A site made largely of loops poses a particular chemical problem: it offers exposed backbone, scattered charges and only a few nonpolar side chains to hold. The target here was transmembrane protein 254 from oysters (Ostreidae), possibly one domain of it, and the binder was an antibody Fv. Every structure and binding effect described here was computed, and none was measured.

Target sequence: MADANYFRFVNVGWAILISTGLAVLAWSYHDPEGIPWIFGPLGQLGTFLGKTYPKVIKNIYYGTIVIHVLEALYSIKVCSDKGLSSSATGKWFLQTFVFGFASFLQLNKAKKVKLT

Starting design: VH: QVQLLESGGKLVKPGGSLRLSCAASGFTVSEHHMIWIRQAPGKGLEWISYITANGAIKIYADSLMGRFTISRDNAKNSLYLQMNSLRTEDTAVYYCARHGYLSDDEFNGLKVYTHWGQGTLVTVSS VL: DIVMTQSPLSLPVTPGEPASISCRSSQSLVDEDGETYLEWYLQKPGQSPQLLIYLASKRASGVPDRFSGSGSGTDFTLKISRVEAEDAGVYYCMQSYDDRLTFGGGTKVEIK

Modelled complex:
Amino acid sequence: MADANYFRFVNVGWAILISTGLAVLAWSYHDPEGIPWIFGPLGQLGTFLGKTYPKVIKNIYYGTIVIHVLEALYSIKVCSDKGLSSSATGKWFLQTFVFGFASFLQLNKAKKVKLT
Amino acid sequence: QVQLLESGGKLVKPGGSLRLSCAASGFTVSEHHMIWIRQAPGKGLEWISYITANGAIKIYADSLMGRFTISRDNAKNSLYLQMNSLRTEDTAVYYCARHGYLSDDEFNGLKVYTHWGQGTLVTVSS
Amino acid sequence: DIVMTQSPLSLPVTPGEPASISCRSSQSLVDEDGETYLEWYLQKPGQSPQLLIYLASKRASGVPDRFSGSGSGTDFTLKISRVEAEDAGVYYCMQSYDDRLTFGGGTKVEIK
């Protein structure tokens, strides 16, 4: 039986990885010169791509947003099929918007309600 | 303080219909799975119906033969059981209950939400 | 549906002595995460059932530590280390593994 208020944070490793990638992508689009040195070679790649191929970075940036929006909307359907409360569904929507598939790795562990 | 108060139980003739109500206070019914359970006099407990927190899924015990319908009214914070084509074997105390626990909630740790009402007696007799 | 079988049907107990109630399920109640979806309830005379044990072994809030649950898979036991007069009533096991909940037949505990 699925708990109506089931919610789990993304795995910390995935959270760090995805957050880092999103940050570098956003900087590469908005301010490629401003990427902090702590990002190392990934930051250097972001600076290079943002300066040299700004149209490619723009497409990746907006494409990422579209994909995350679609994933977040799909998470509402998954939560509905599992009978989760609106409060829990809101938490999953927000987390999935930020972390995409990594959020689904946790959401898919919630038990589906048996219909018969 | 969480409370569940069933009402509407009375004497009904076989073949009749009756609607039971369960008024909830101290929590929001749409945030929890809600269930109906009955107990015939001198007998054990029998689960009869279940509604998910989002209201999308409603499940019934096979023994009901499709005669009962669970529903809720979020504005009144209430749960209902519509009972049709009543039979003498439907004579029982009917309990509503909030069922659940949050063993995987990293915010609050383990919480137990299970809470039973006091019950309402339905008697089906000629 | 998952069939729950309790034994014994009746259990007369002398105050201060241990008591043990058995419950068996027709299939495993363990999910992929290793949690066991079995609950124990006590119904005292004239009262609604109250939760004692959830997830097979965890005590509900306010339940004395003389109550303990054990078991995994299909075989479960509720133990009362020293029975008190207030423990009289009917004990039920219930599985919540399946959304179609089922109860055991009950065990009536009587104080001799």

Numbering runs sequentially along each chain, with binder residues marked heavy or light. The site combined the target's N-terminal segment (M1 to R8), a turn between helices (around G83 to S86) and a lysine-rich tail (K111 to T116). The heavy chain mainly covered the first two and the light chain the tail, while both met target M1. Each trial was built on the working design, the best so far, and compared with it.

In trial 1, H to E at position 99 of the heavy chain rendered the modelled binder less sticky toward the target. The histidine had rested against target M1. The glutamate variant could not be placed reliably on the target, so the cause remained unclear, and the starting design stood.

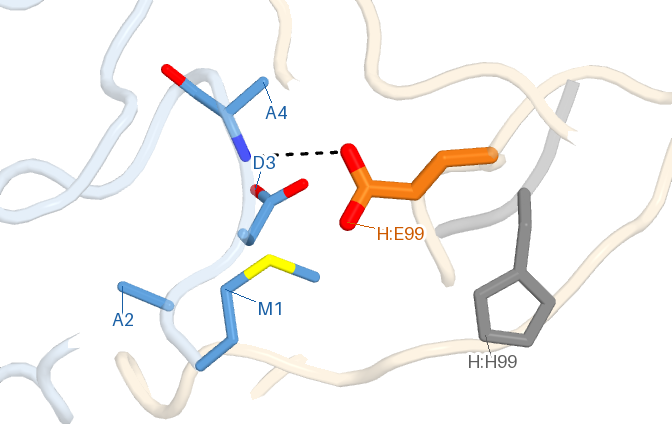
Heavy H to E at position 99 near target M1 to A4, with the old side chain gray, the new one orange and the target's residues blue. These views use one predicted model apiece and draw its polar contacts as dashes; some don't hold up in repeat predictions, and the text doesn't count them.

Trial 2 combined heavy E to W at position 31, heavy H to D at position 32 and light D to Q at position 99, which per the model probably impaired recognition. Heavy E31 had hydrogen-bonded to target N5, S85 and S86, while heavy H32 only grazed the target. Light D99 had lain against target V113 and bonded to the K114 backbone. No dependable complex emerged, and blame could not be divided.

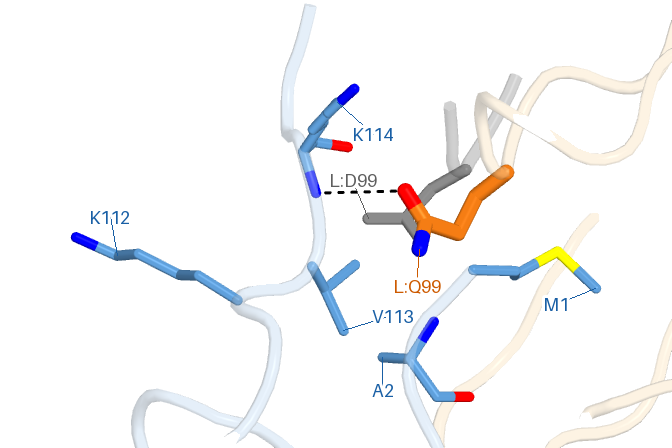
Light D to Q at position 99, with target M1, A2 and K112 to K114.

In trial 3, heavy Y to D at position 50 with light D to I at position 99 amounted to a large downgrade in predicted binding. The tyrosine had covered target M1 and V113, nonpolar partners poorly suited to aspartate, and an isoleucine side chain cannot hydrogen-bond. Either change might have mattered, but the variant's placement was too uncertain to tell.

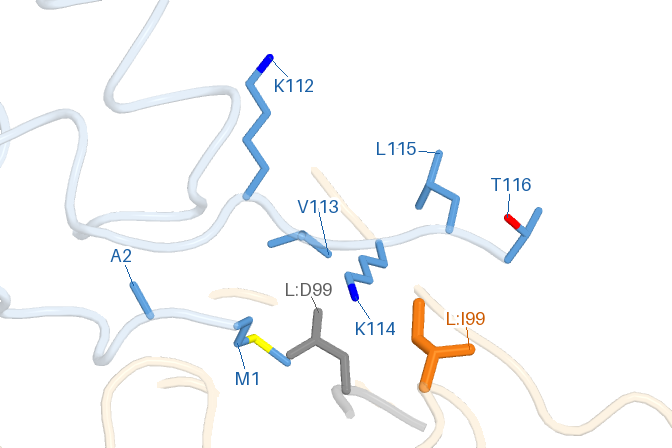
Light D to I at position 99, with target M1, A2 and K112 to T116.

Trial 4 made H to G at heavy position 99, and the computed call was far worse. Glycine left no side chain to meet target M1 and may also have loosened the base of CDR-H3. The model settled on no trustworthy arrangement.

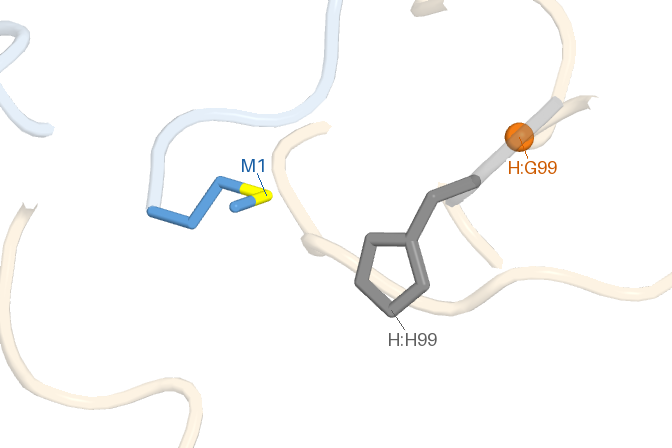
Heavy H to G at position 99 beside target M1, with the variant laid onto the earlier design's pose.

In trial 5, given heavy S to H at position 30 and light D to L at position 99, predicted binding dropped steeply. The serine had merely brushed target S85. Leucine resembles aspartate in shape but lacks the oxygens to accept a backbone hydrogen bond, a plausible cost, although the paired mutations and an unresolved complex left this open.

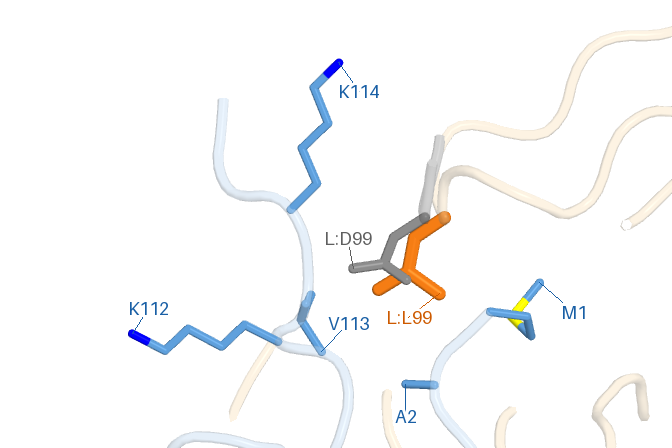
Light D to L at position 99, with target M1, A2 and K112 to K114.

Trial 6 evaluated D to K at light position 99 alone, and this binder was expected to bind far more weakly than the working design. No reliable complex was found. The mutation removed the carboxylate from beside the target K114 backbone and brought positive charge toward a lysine-rich tail. Since variants carrying Q, I, L and K had all lost, the position probably favored a short, acidic hydrogen-bond acceptor.

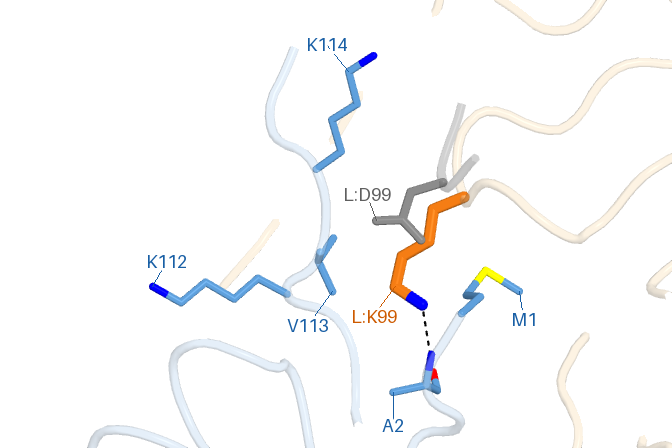
Light D to K at position 99, with target M1, A2 and K112 to K114.

In trial 7, D to M at heavy position 105 made the modelled binder less sticky. Neither residue touched the target consistently, so the contacts did not explain the loss. The starting sequence remained the working design.

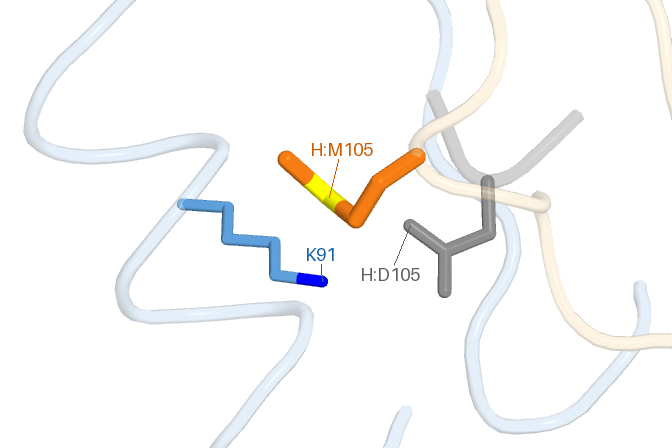
Heavy D to M at position 105 and target K91, with the old binder laid onto the new pose.

Trial 8 paired heavy H to Y at position 32 with light E to D at position 35, which per the model probably enhanced recognition. The histidine had skimmed target A4 and N5, the tyrosine skimmed only A4, and neither light-chain acid made steady contact. The binder shifted, however: heavy E31 gained a hydrogen bond to target S87, heavy T52 met M1 and heavy H99 met D3. Heavy E31 lost its backbone bond to target N5, and light L101 left M1. The benefit seemed indirect and could not be assigned to either mutation. Both were carried forward.

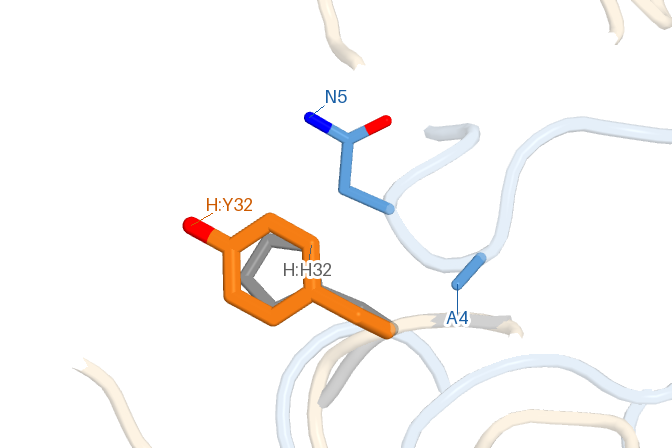
Heavy H to Y at position 32, with target A4 and N5.

In trial 9, K to A at heavy position 111 was a predicted downgrade. The lysine had just reached target M1, whereas the alanine held no lasting contact. As the binder moved, light D98 gained a salt bridge to target K114, but heavy T52, H99 and N108 left target M1, D3 and Y6, respectively. The weaker hold on the N-terminal segment may have outweighed the gains.

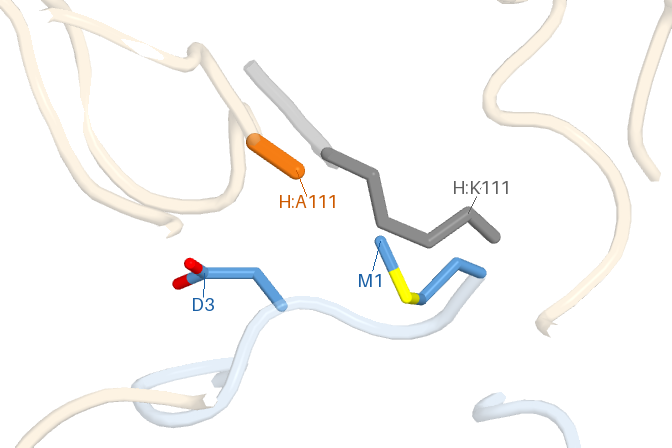
Heavy K to A at position 111 near target M1 and D3, with the old binder laid onto the new pose.

Trial 10 introduced H to E at heavy position 99 into the working design, and the computed call was far worse. The histidine had lain against target D3. Glutamate kept that contact and bonded to the A4 backbone, but brought two negative charges close together. Heavy L110 also lost its backbone bond to target D3. In these surroundings, the new bond apparently did not cover the costs.

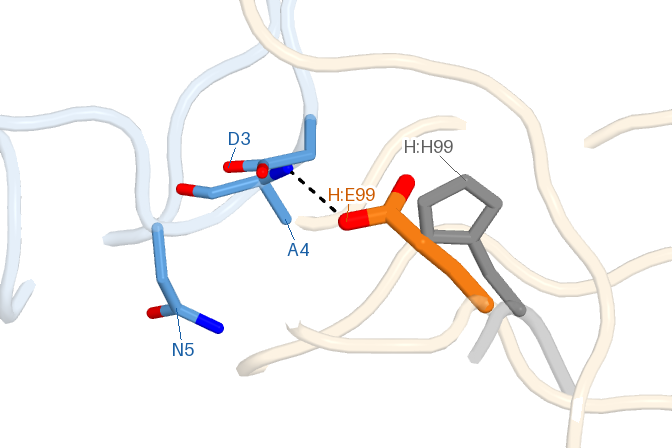
Heavy H to E at position 99, with target D3, A4 and N5.

In trial 11, given heavy D to Y at position 104, D to E at position 105 and N to G at position 108, predicted binding fell sharply. The tyrosine gained only a glancing touch on target R8, and the glutamate lost one. Heavy N108 had contacted target Y6 and K111 and bonded to the K109 backbone, all of which vanished with glycine. That was a plausible cause, though not isolated, and the whole binder also shifted.

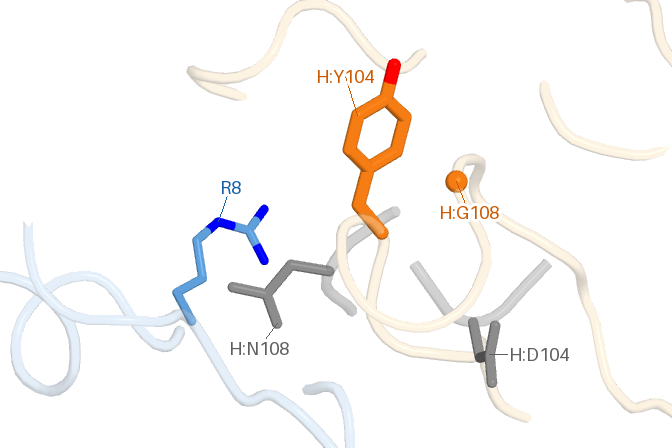
Heavy N to G at position 108 and D to Y at position 104 near target R8, with the old binder laid onto the new pose.

Trial 12 evaluated heavy T to A at position 52, H to E at position 99 and L to V at position 110, and this binder was expected to bind more strongly than the working design. Alanine kept the threonine's contact with target G83 but released M1. Valine only grazed target D3, where leucine had made a backbone bond. Heavy E99 again bonded to the target A4 backbone, still near the like charge of D3, and heavy E31 settled against target S85 and S87.

Because the same glutamate alone had lost in trial 10, one or both smaller residues evidently changed the balance, perhaps by giving the target's N-terminal segment room. All three mutations were carried forward.

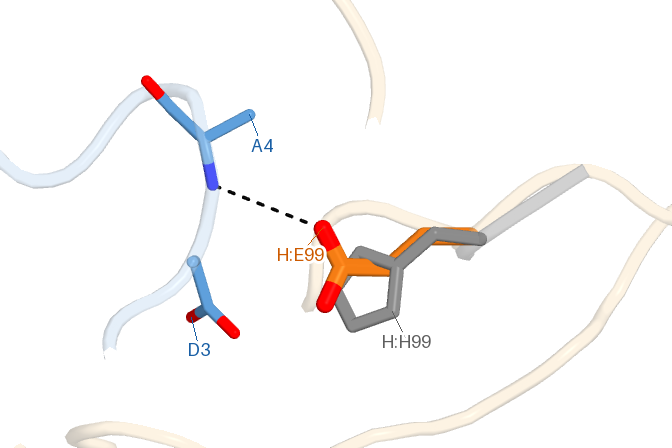
Heavy H to E at position 99, with target D3 and A4.

In trial 13, heavy H to T at position 33, heavy K to T at position 111 and light R to V at position 100 rendered the modelled binder far less sticky. Heavy T111 improved on the lysine's faint contact by bonding to the backbone of target M1 and A2. Heavy T33, however, only leaned on target M1, whereas the histidine had bonded to the A2 and A4 backbone. Light V100 gave up the arginine's hold on target L115 and T116. Losses at both ends of the target probably outweighed the gain.

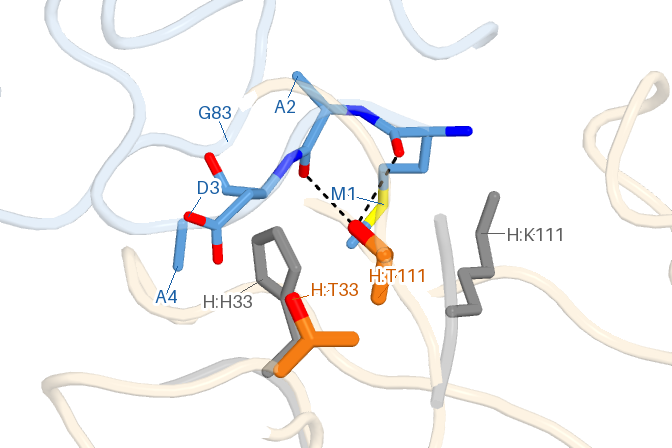
Heavy H to T at position 33 and K to T at position 111, with target M1 to A4 and G83.

Trial 14 combined heavy E to A at position 31, heavy Y to L at position 101 and light D to L at position 33, which per the model probably impaired recognition severely. Alanine made a backbone bond to target N5 but lost the glutamate's hydrogen bonds to S85, S86 and S87. Heavy L101 barely reached target N5, where tyrosine had rested. Light L33 forfeited a salt bridge to target K111, and light E32 lost one to K114. Nonpolar side chains appeared ill suited to these polar partners, though individual costs were unknown.

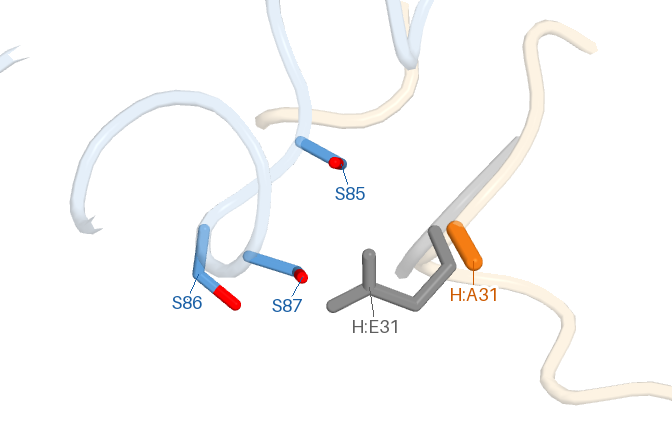
Heavy E to A at position 31, with target S85, S86 and S87.

In trial 15, heavy Y to F at position 32, A to F at position 53 and F to S at position 107 together were a large predicted downgrade. Heavy Y32 had grazed target A4, heavy A53 had sat against S85, and heavy F107 had bonded through its backbone to R8. A ring in place of the alanine may have crowded the turn, but no credible complex emerged to test that idea.

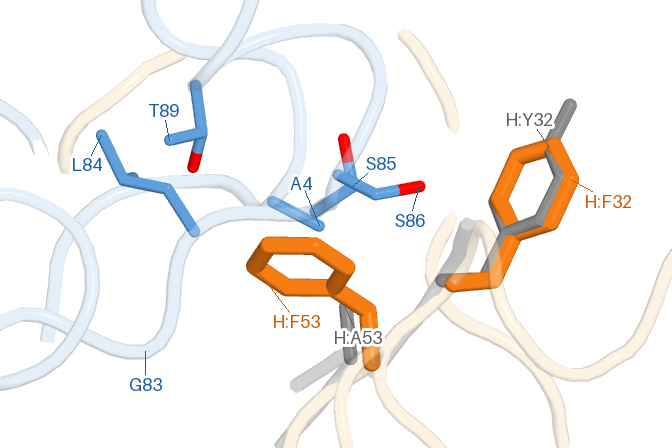
Heavy A to F at position 53 and Y to F at position 32 near target A4, G83 to S86 and T89, with the variant laid onto the earlier design's pose.

Trial 16 made K to A at heavy position 111, and the computed call was better. Where lysine had brushed target M1, alanine nestled against it and formed a backbone-to-backbone hydrogen bond. Heavy G109 paired similarly with target D3, and heavy E31 regained N5 while releasing S87. The same mutation had lost in trial 9, so the changes from trial 12 probably enabled this closer backbone approach. The alanine was kept.

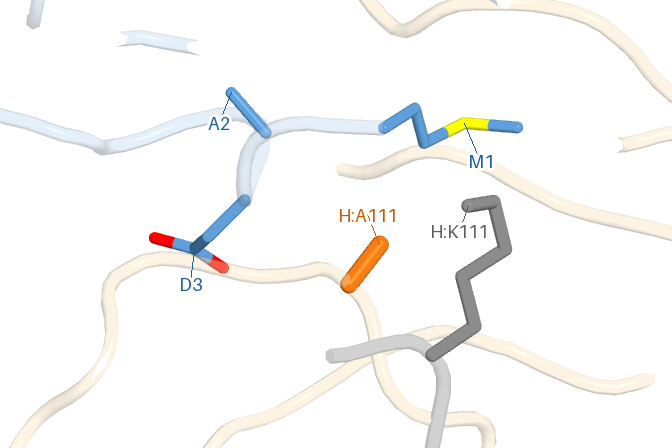
Heavy K to A at position 111, with target M1, A2 and D3.

This design was the best overall and was predicted to bind far better than the start, with a confidently modelled interface. It carried heavy Y32, A52, E99, V110 and A111, and light D35.

Final design: VH: QVQLLESGGKLVKPGGSLRLSCAASGFTVSEYHMIWIRQAPGKGLEWISYIAANGAIKIYADSLMGRFTISRDNAKNSLYLQMNSLRTEDTAVYYCAREGYLSDDEFNGVAVYTHWGQGTLVTVSS VL: DIVMTQSPLSLPVTPGEPASISCRSSQSLVDEDGDTYLEWYLQKPGQSPQLLIYLASKRASGVPDRFSGSGSGTDFTLKISRVEAEDAGVYYCMQSYDDRLTFGGGTKVEIK

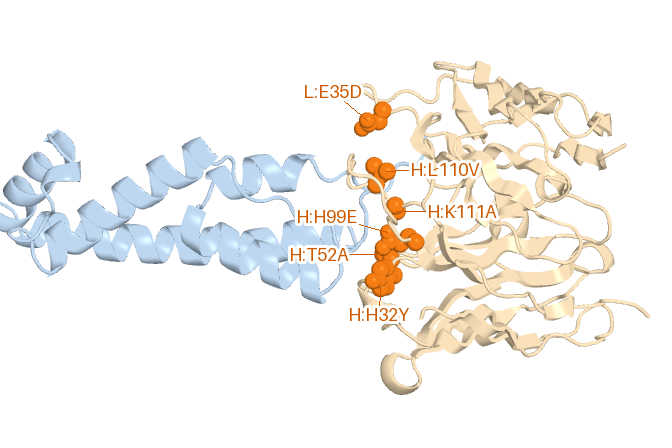
The whole final complex, with the target pale blue, the binder pale orange and the side chains that differ from the start as orange spheres.

For the target's N-terminal segment, the predictions favored backbone hydrogen bonding, supplied by heavy H33 and E99 and by the main chain of heavy G109 and A111. Glutamate at heavy 99 paid off only alongside heavy A52 and V110, and alanine at heavy 111 only after all three, so these belong together. At the turn, they favored a hydrogen-bond acceptor at heavy 31, with small heavy A52 and A53 and polar heavy N54. Heavy Y50, I57 and I59 provided nonpolar cover around target M1, V113 and L115.

For the tail, the predictions favored acids: light D31, D33 and D35 facing target K111, light E32 facing K114, and especially light D99 at the K114 backbone, with light R100 holding T116. They argued against positive charge at light 99 and glycine at heavy 99. Less certainly, since those mutations came in groups, they also argued against bulk at heavy 53, charge at heavy 50, and nonpolar replacements for the side chains that made hydrogen bonds and salt bridges.